The target is a cystatin domain-containing protein from Esox lucius.

Target sequence: MILDWKIAVSLLVMISNMLCAAQPGAPHDANMHDHDVQEALRYAVFEHNKETNDNYRLLVKVVKAQKQVVSGTLYIFTVKMVKAGCNIGDQNTICRILGSSVIAEPYLCTFDVWTQPWLNKIDFKSECKE

Starting nanobody, numbered sequentially along the chain: EVQLVESGGGLVQPGGSLRLSCAASGRDFELIIMGWFRQAPGKGRELVASIYAVTGSTYYPDSVEGRFTISRDNAKRMVYLQMNSLRAEDTAVYYCAALVLTDSNKLKAYWGQGTQVTVSS

The two are predicted to dock like this:
Amino acid sequence: MILDWKIAVSLLVMISNMLCAAQPGAPHDANMHDHDVQEALRYAVFEHNKETNDNYRLLVKVVKAQKQVVSGTLYIFTVKMVKAGCNIGDQNTICRILGSSVIAEPYLCTFDVWTQPWLNKIDFKSECKE
Amino acid sequence: EVQLVESGGGLVQPGGSLRLSCAASGRDFELIIMGWFRQAPGKGRELVASIYAVTGSTYYPDSVEGRFTISRDNAKRMVYLQMNSLRAEDTAVYYCAALVLTDSNKLKAYWGQGTQVTVSS
Repeated sequence: MILDWKIAVSLLVMISNMLCAAQPGAPHDANMHDHDVQEALRYAVFEHNKETNDNYRLLVKVVKAQKQVVSGTLYIFTVKMVKAGCNIGDQNTICRILGSSVIAEPYLCTFDVWTQPWLNKIDFKSECKE
Repeated sequence: EVQLVESGGGLVQPGGSLRLSCAASGRDFELIIMGWFRQAPGKGRELVASIYAVTGSTYYPDSVEGRFTISRDNAKRMVYLQMNSLRAEDTAVYYCAALVLTDSNKLKAYWGQGTQVTVSS
């Protein structure tokens, strides 16, 4: 259902424009060296692992990163993920090094992270093709 | 295949500094995580620092937090470990490690041969 996620992303942008007095910009390329972009990506990967309930999901590559001014900032990441064959709970341990059989099936996701810092609010949405 | 080559080890006095380097070479892989592990004689290998290639996110255990800094240069396929305020207990063989996704979609870990760091009065 490729059309559903595109409609969902478009609807989110449209809803944000209708609810915000500030003028929304079109999505534009985000600089992966920017601290806010890196933090949004880290949050997205963390939330993705929570929603899969296995904590096995490893970020391989950012295919595209975009930002959009809405009521706040919407970060849109197109990423390549892989499921590790082991729990990567701290993500800083390579699955306790070769203690697990690792089968990689890479897959693509779109991660939306919407921040409203003045409300201390962060929303996350994902759509993945596995 | 991926090869990792460490350098920068040596003898240093307590309180001193060293900078370790690790070069990753090879073709047909996506680098995901690089890190440094250490192993003192008679002890297990322990994580010292790691860094995600894409985001630059880092991790340090409490034993080195604030003293060690990992960094990367993705263009050169290098990772570095700056070690400051060294102590005798930091004496170990330091190993570079990398987690990669191969072009055959296999997740594999690679290890260097190690570089000796000795902290001695």

None of these binders has been made or tested, so every structure and effect on binding is a prediction.

What happens with T55L, in the binder's CDR2, where threonine rests against target L41? The modelled interaction gets stronger, and the substitution is kept. Leucine retains L41, reaches R42, V45 and L59, and hydrogen-bonds through its backbone to R42. The longer nonpolar side chain probably fills the space between the target's helix and strand more fully.

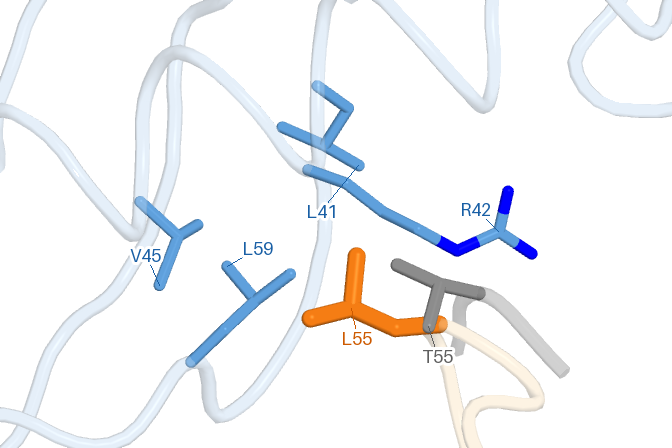
T55L beside target L41, R42, V45 and L59, with the old side chain gray, the new one orange and target residues blue. Only one of the repeated predictions is pictured each time, with dashes for its possible hydrogen bonds; some don't hold up in repeat predictions, and the text doesn't count them.

Can the binder's CDR3 take L101P, replacing a leucine that lies against target V60 and P106? The modelled interaction becomes far weaker, and leucine stays. No reliable pose emerges, so the new contacts are unknown. Proline shortens the side chain and constrains the backbone, and either could disturb the loop's fit.

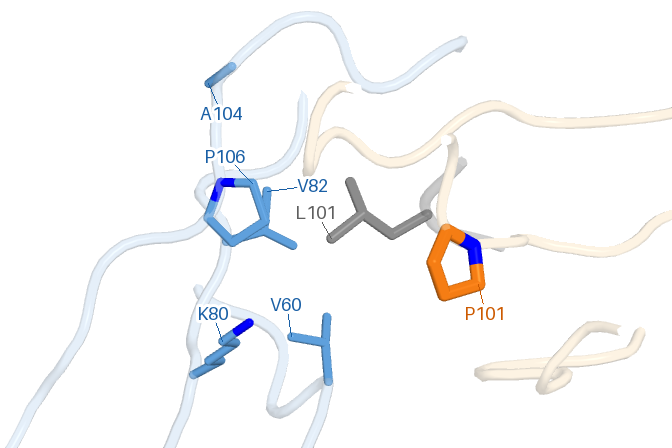
L101P with target V60, K80, V82, A104 and P106.

What about S57D in CDR2 with A109N in CDR3? The serine grazes target R42, and the alanine sits on target L98. Together they strengthen the modelled interaction, giving the best design so far. D57 forms a salt bridge with R42, while N109 only brushes target I97. Binder L55 trades V45 for Q38, and binder Y52 lets go of target L59. Pairing opposite charges is a plausible benefit, but this step cannot divide the credit.

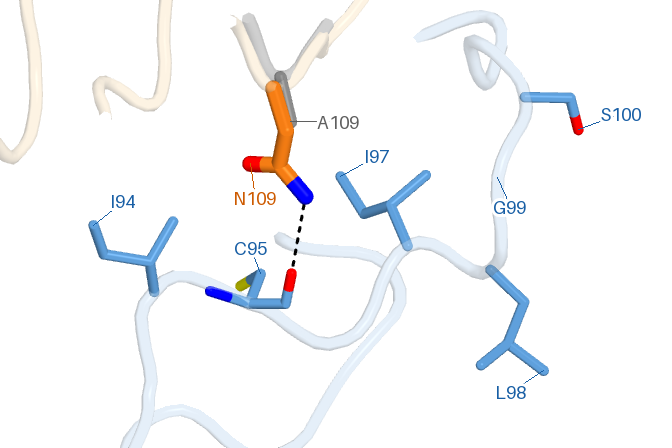
A109N among target I94, C95, I97, L98, G99 and S100.

Suppose the binder takes V54W and L107E: what follows? V54 touches target L59, while L107 lies on target V82 and A104 and pairs its backbone with V102. The modelled interaction weakens sharply, and both are dropped. Tryptophan spreads over target L59, K61 and V62 and hydrogen-bonds to the backbone of V60. Glutamate touches V102 and A104 but loses V82 and the backbone pairing. A charge on this nonpolar surface may be costly, though the bulky tryptophan could also be responsible.

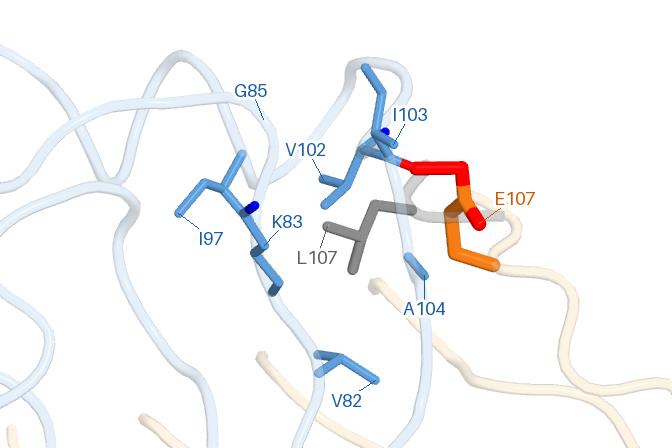
L107E near target V82, K83, G85, I97, V102, I103 and A104.

How does CDR3 respond to N105D and K106R? N105 pairs its backbone with target A104 and touches P106, and K106 leans on target I103. The result is a weaker modelled interaction, so neither is kept. D105 makes a salt bridge with target K80, but the backbone pairing disappears and R106 finds no lasting partner. The binder shifts, separating its E30 from target V60 and its I32 from L58. The new charge pair apparently does not repay these losses.

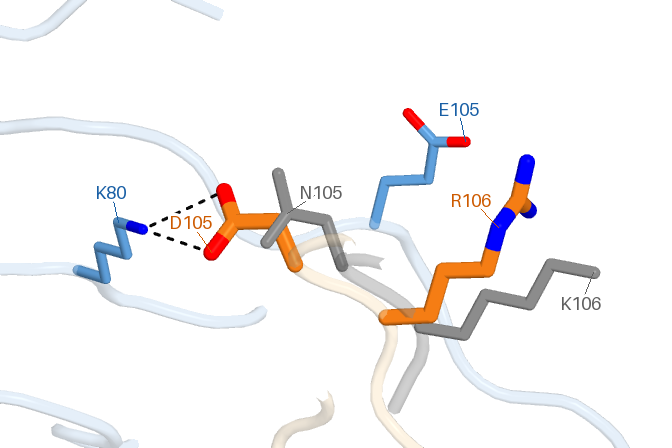
N105D and K106R with target K80 and E105, the earlier binder overlaid on the new pose.

Does the shape of a leucine matter, as in L55I with L101I? Binder L55 contacts target Q38, L41, R42 and L59, and L101 contacts V60 and P106. The modelled interaction is much weaker, and both leucines remain. In a shifted pose, I55 keeps only L41 and the backbone bond to R42, while I101 retains its partners. Isoleucine branches closer to the backbone, as threonine does, which may limit its reach at 55. A cost at 101 cannot be excluded.

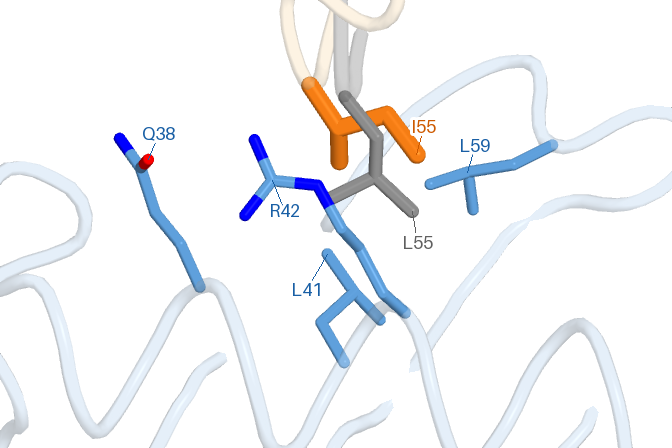
L55I facing target Q38, L41, R42 and L59.

What do D57W and N105M bring? They replace the binder's salt bridge partner for target R42 and the asparagine paired with target A104. The pair weakens the modelled interaction and is set aside. W57 covers target L41, R42 and L59 and hydrogen-bonds to Q38, while M105 touches K80. As with N105D, the pose moves, the A104 pairing goes, and binder E30 and I32 lose V60 and L58 respectively. That repetition suggests asparagine helps seat the binder, although neither step changes it alone.

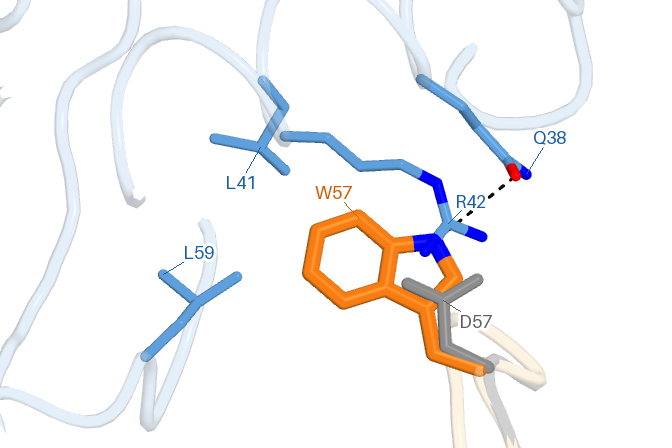
D57W with target Q38, L41, R42 and L59, the earlier binder overlaid on the new pose.

Where do Y52T and K106I lead? The CDR2 tyrosine now only skims target L58 and I88, and the CDR3 lysine rests on target I103. The modelled interaction grows stronger, and this becomes the best design so far. T52 has no steady contact, I106 lightly touches target S101 and V102, and binder L107 leaves V82. The contacts do not explain the gain, and neither substitution can claim it alone.

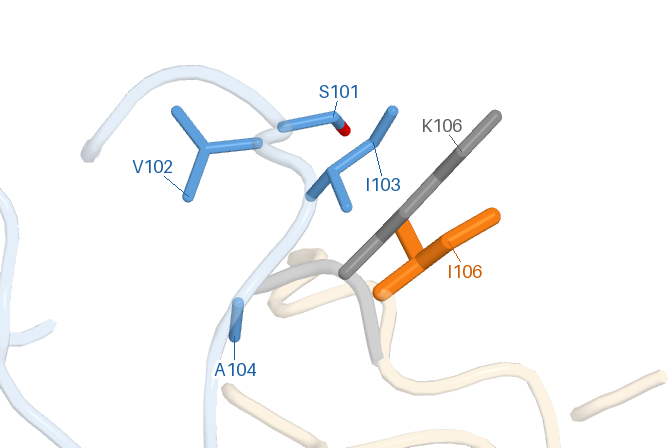
K106I alongside target S101, V102, I103 and A104.

What comes of I32V with D57Q? I32, in CDR1, lies across target L58 and V60, and D57 holds the salt bridge to R42. The modelled interaction is about unchanged, and the pair is not adopted. V32 keeps only V60, and Q57 hardly reaches R42. The binder shifts, bringing its I33 and A97 onto target L98, which may offset the losses. The salt bridge therefore looks dispensable, at least in this combination.

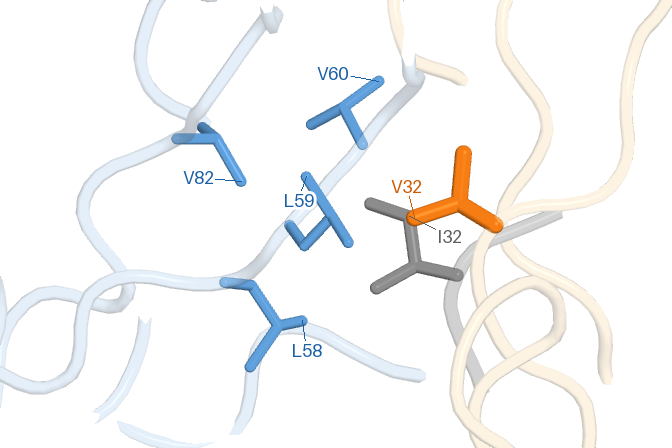
I32V near target L58, L59, V60 and V82.

And Y59K alone, at a CDR2 tyrosine that grazes target D90 and T93? It makes little difference to the modelled interaction, so tyrosine stays. Lysine settles on no target residue despite the nearby aspartate, and binder W111 loses target L98. Position 59 probably contributes little with either side chain.

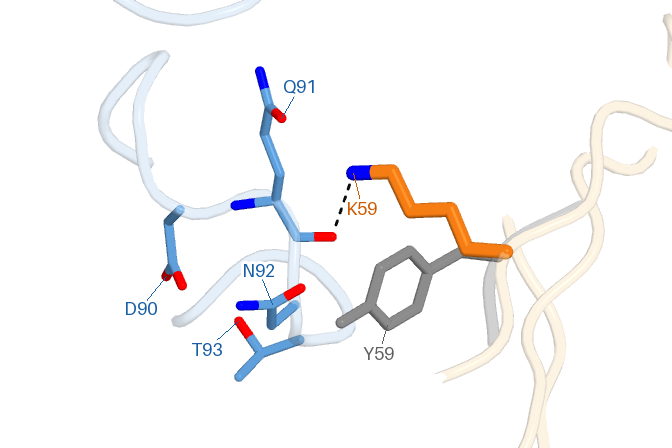
Y59K by target D90, Q91, N92 and T93.

Is there room for G35H and I106W? The CDR1 glycine has no regular target contact, and I106 just brushes target S101 and V102. Here the modelled interaction gets weaker, and both are discarded. H35 reaches target I97, while W106 finds no stable partner. Histidine might crowd a spot that had no side chain, but the contacts leave the cause open.

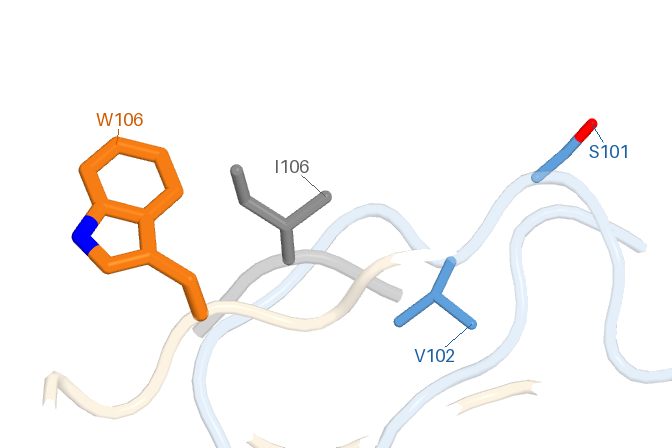
I106W with target S101 and V102.

What if the binder carries I32F and N109M? I32 spans target L58 and V60, and N109 now rests on target I97. A large drop in the modelled interaction follows, so neither goes forward. M109 touches target L98, but F32 makes no lasting contact. The pose changes, and binder E30 loses both V60 and its salt bridge to target K61. The ring may fit poorly where isoleucine sat, though methionine could share the blame.

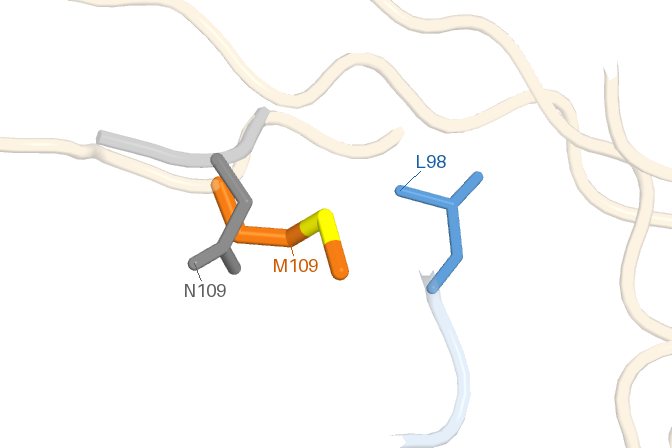
N109M beside target L98, the earlier binder overlaid on the new pose.

How do L31F and L107V fare? Binder L31 skims target V60, while L107 touches target V102 and pairs with its backbone. The modelled interaction stays roughly level, and the best design so far stands. F31 remains marginal. As the binder shifts, V107 meets target V60, V82 and A104 and takes over the A104 backbone pairing from binder N105. Set beside L107E, this suggests that 107 can vary in size if it stays nonpolar, though both came with another substitution.

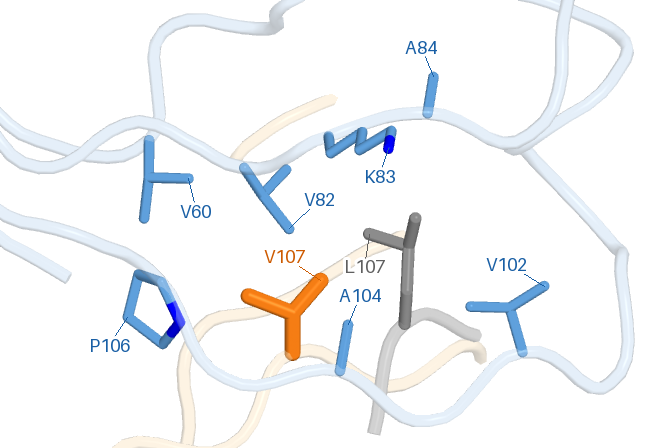
L107V among target V60, V82, K83, A84, V102, A104 and P106.

What happens when I32V is combined with L55T? I32 covers target L58 and V60, and L55 reaches Q38, L41, R42 and L59. This step yields a weaker modelled interaction and is not retained. V32 holds only L58, and T55 gives up Q38 and L59 while keeping L41 and R42. Since T55L helped by itself and I32V was tolerated in another pairing, losing the leucine is the likelier cause.

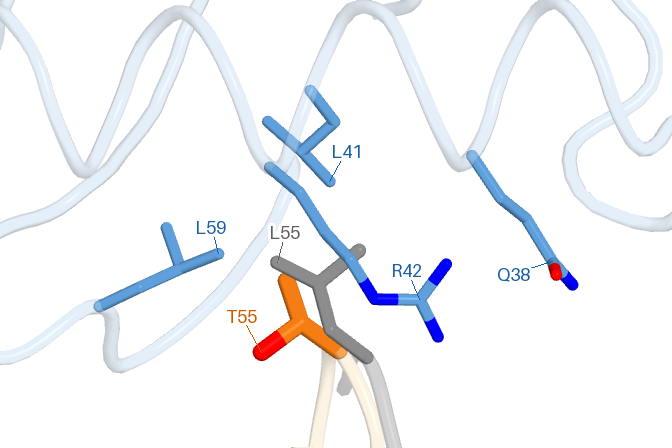
L55T against target Q38, L41, R42 and L59.

Can I32E and L101F work together? Both original binder residues touch target V60, with I32 also on L58 and L101 on P106. The modelled interaction falls steeply, and the originals stay. E32 barely reaches V60 and K61, while F101 spreads over target V60, K61, K80 and P106. The binder moves and its N105 loses the A104 pairing. A charge may be unwelcome on this nonpolar patch, or the ring may push the binder out of place despite its wider contact.

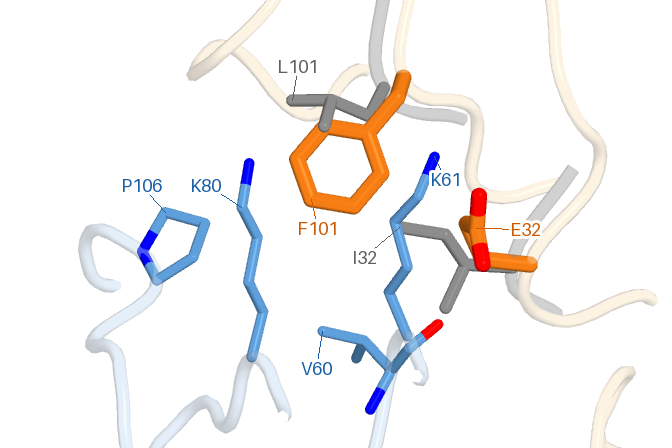
L101F and I32E with target V60, K61, K80 and P106, the earlier binder overlaid on the new pose.

What of S50K in CDR2 and L99S in CDR3? The serine lightly touches target T93, and the leucine does the same at target L58 and R96. The modelled interaction is essentially the same, and neither is carried forward. K50 hydrogen-bonds to the backbone of target N87, I88 and D90 and lies against I88 and I94. S99 meets target C95, while binder I32 loses V60. The new bonds may only repay the cost of taking lysine out of water.

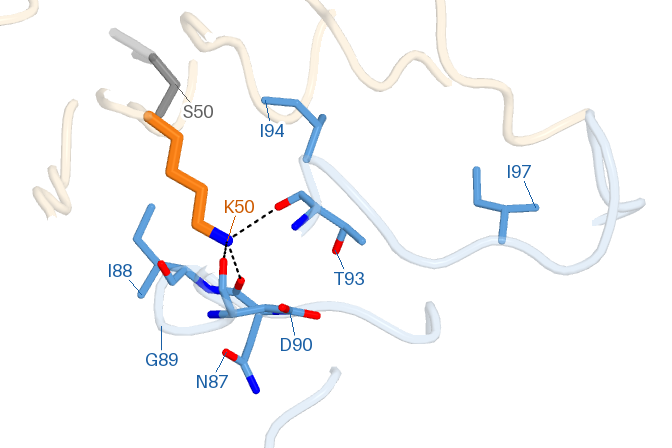
S50K with target N87, I88, G89, D90, T93, I94 and I97.

What does trimming with I33A and L101A do? I33, in CDR1, grazes target L58 and I97, while L101 sits on target V60 and P106. The modelled interaction ends up far weaker, so both are rejected. A33 skims target I94 and L98, and A101 loses P106 and scarcely touches V60. Binder F37 and W111 also leave target I97 and L98. Lost packing at 101 is the likelier cause, given how marginal I33 was, but this pair does not isolate it.

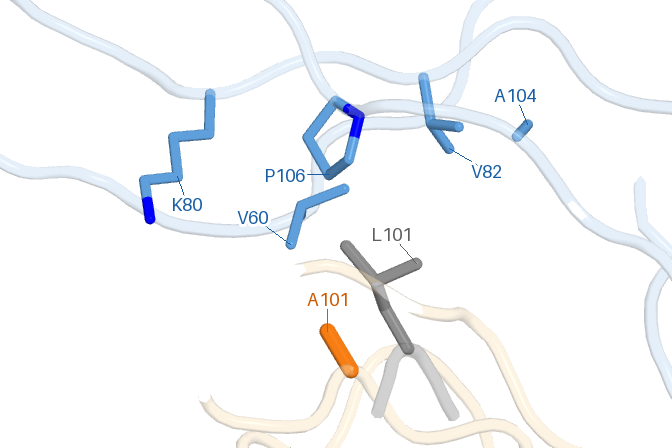
L101A with target V60, K80, V82, A104 and P106.

The best design overall carries Y52T, T55L, S57D, K106I and A109N. Its modelled interaction is far stronger than that of the starting nanobody, and its interface is predicted with confidence.

Final sequence: EVQLVESGGGLVQPGGSLRLSCAASGRDFELIIMGWFRQAPGKGRELVASITAVLGDTYYPDSVEGRFTISRDNAKRMVYLQMNSLRAEDTAVYYCAALVLTDSNILKNYWGQGTQVTVSS

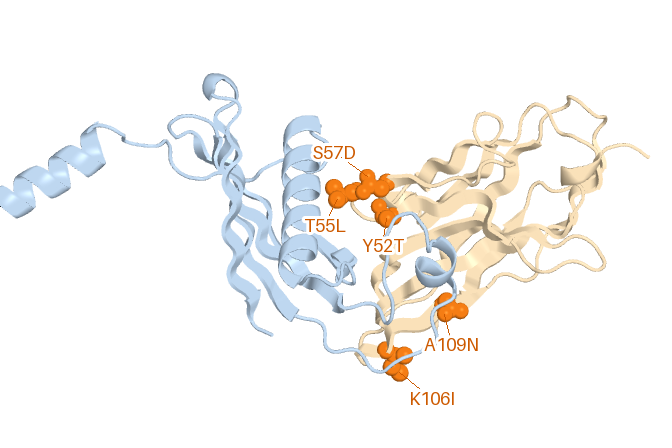
The whole final complex, with the target pale blue, the binder pale orange and side chains that differ from the start as orange spheres.

So what does this target want from a binder? The predictions favor nonpolar side chains of the right shape. Leucine at binder 55, against target Q38, L41, R42 and L59, has the clearest support. Leucine also suits 101, on target V60 and P106: every design with proline, isoleucine, phenylalanine or alanine there has a much weaker modelled interaction, though only proline is tried alone. Isoleucine suits 32, over target L58 and V60, while binder V54 covers target L59 and framework F37 and W111 cover the I97 and L98 patch.

Around this packing, the predictions favor asparagine at 105 and a nonpolar residue at 107, preserving backbone pairing with the target's V102 to A104 stretch. Binder E30 and D57 complement target K61 and R42, although D57 appears replaceable. T52, I106 and N109 arrive in favorable pairs, with their separate worth unknown.

The predictions argue against replacing L101, against threonine or isoleucine at 55, and, less certainly, against an aromatic ring at 32 or a negative charge at 32 or 107. Larger side chains and new salt bridges that add local contacts bring no predicted gain here when the binder gives up its existing packing to make them.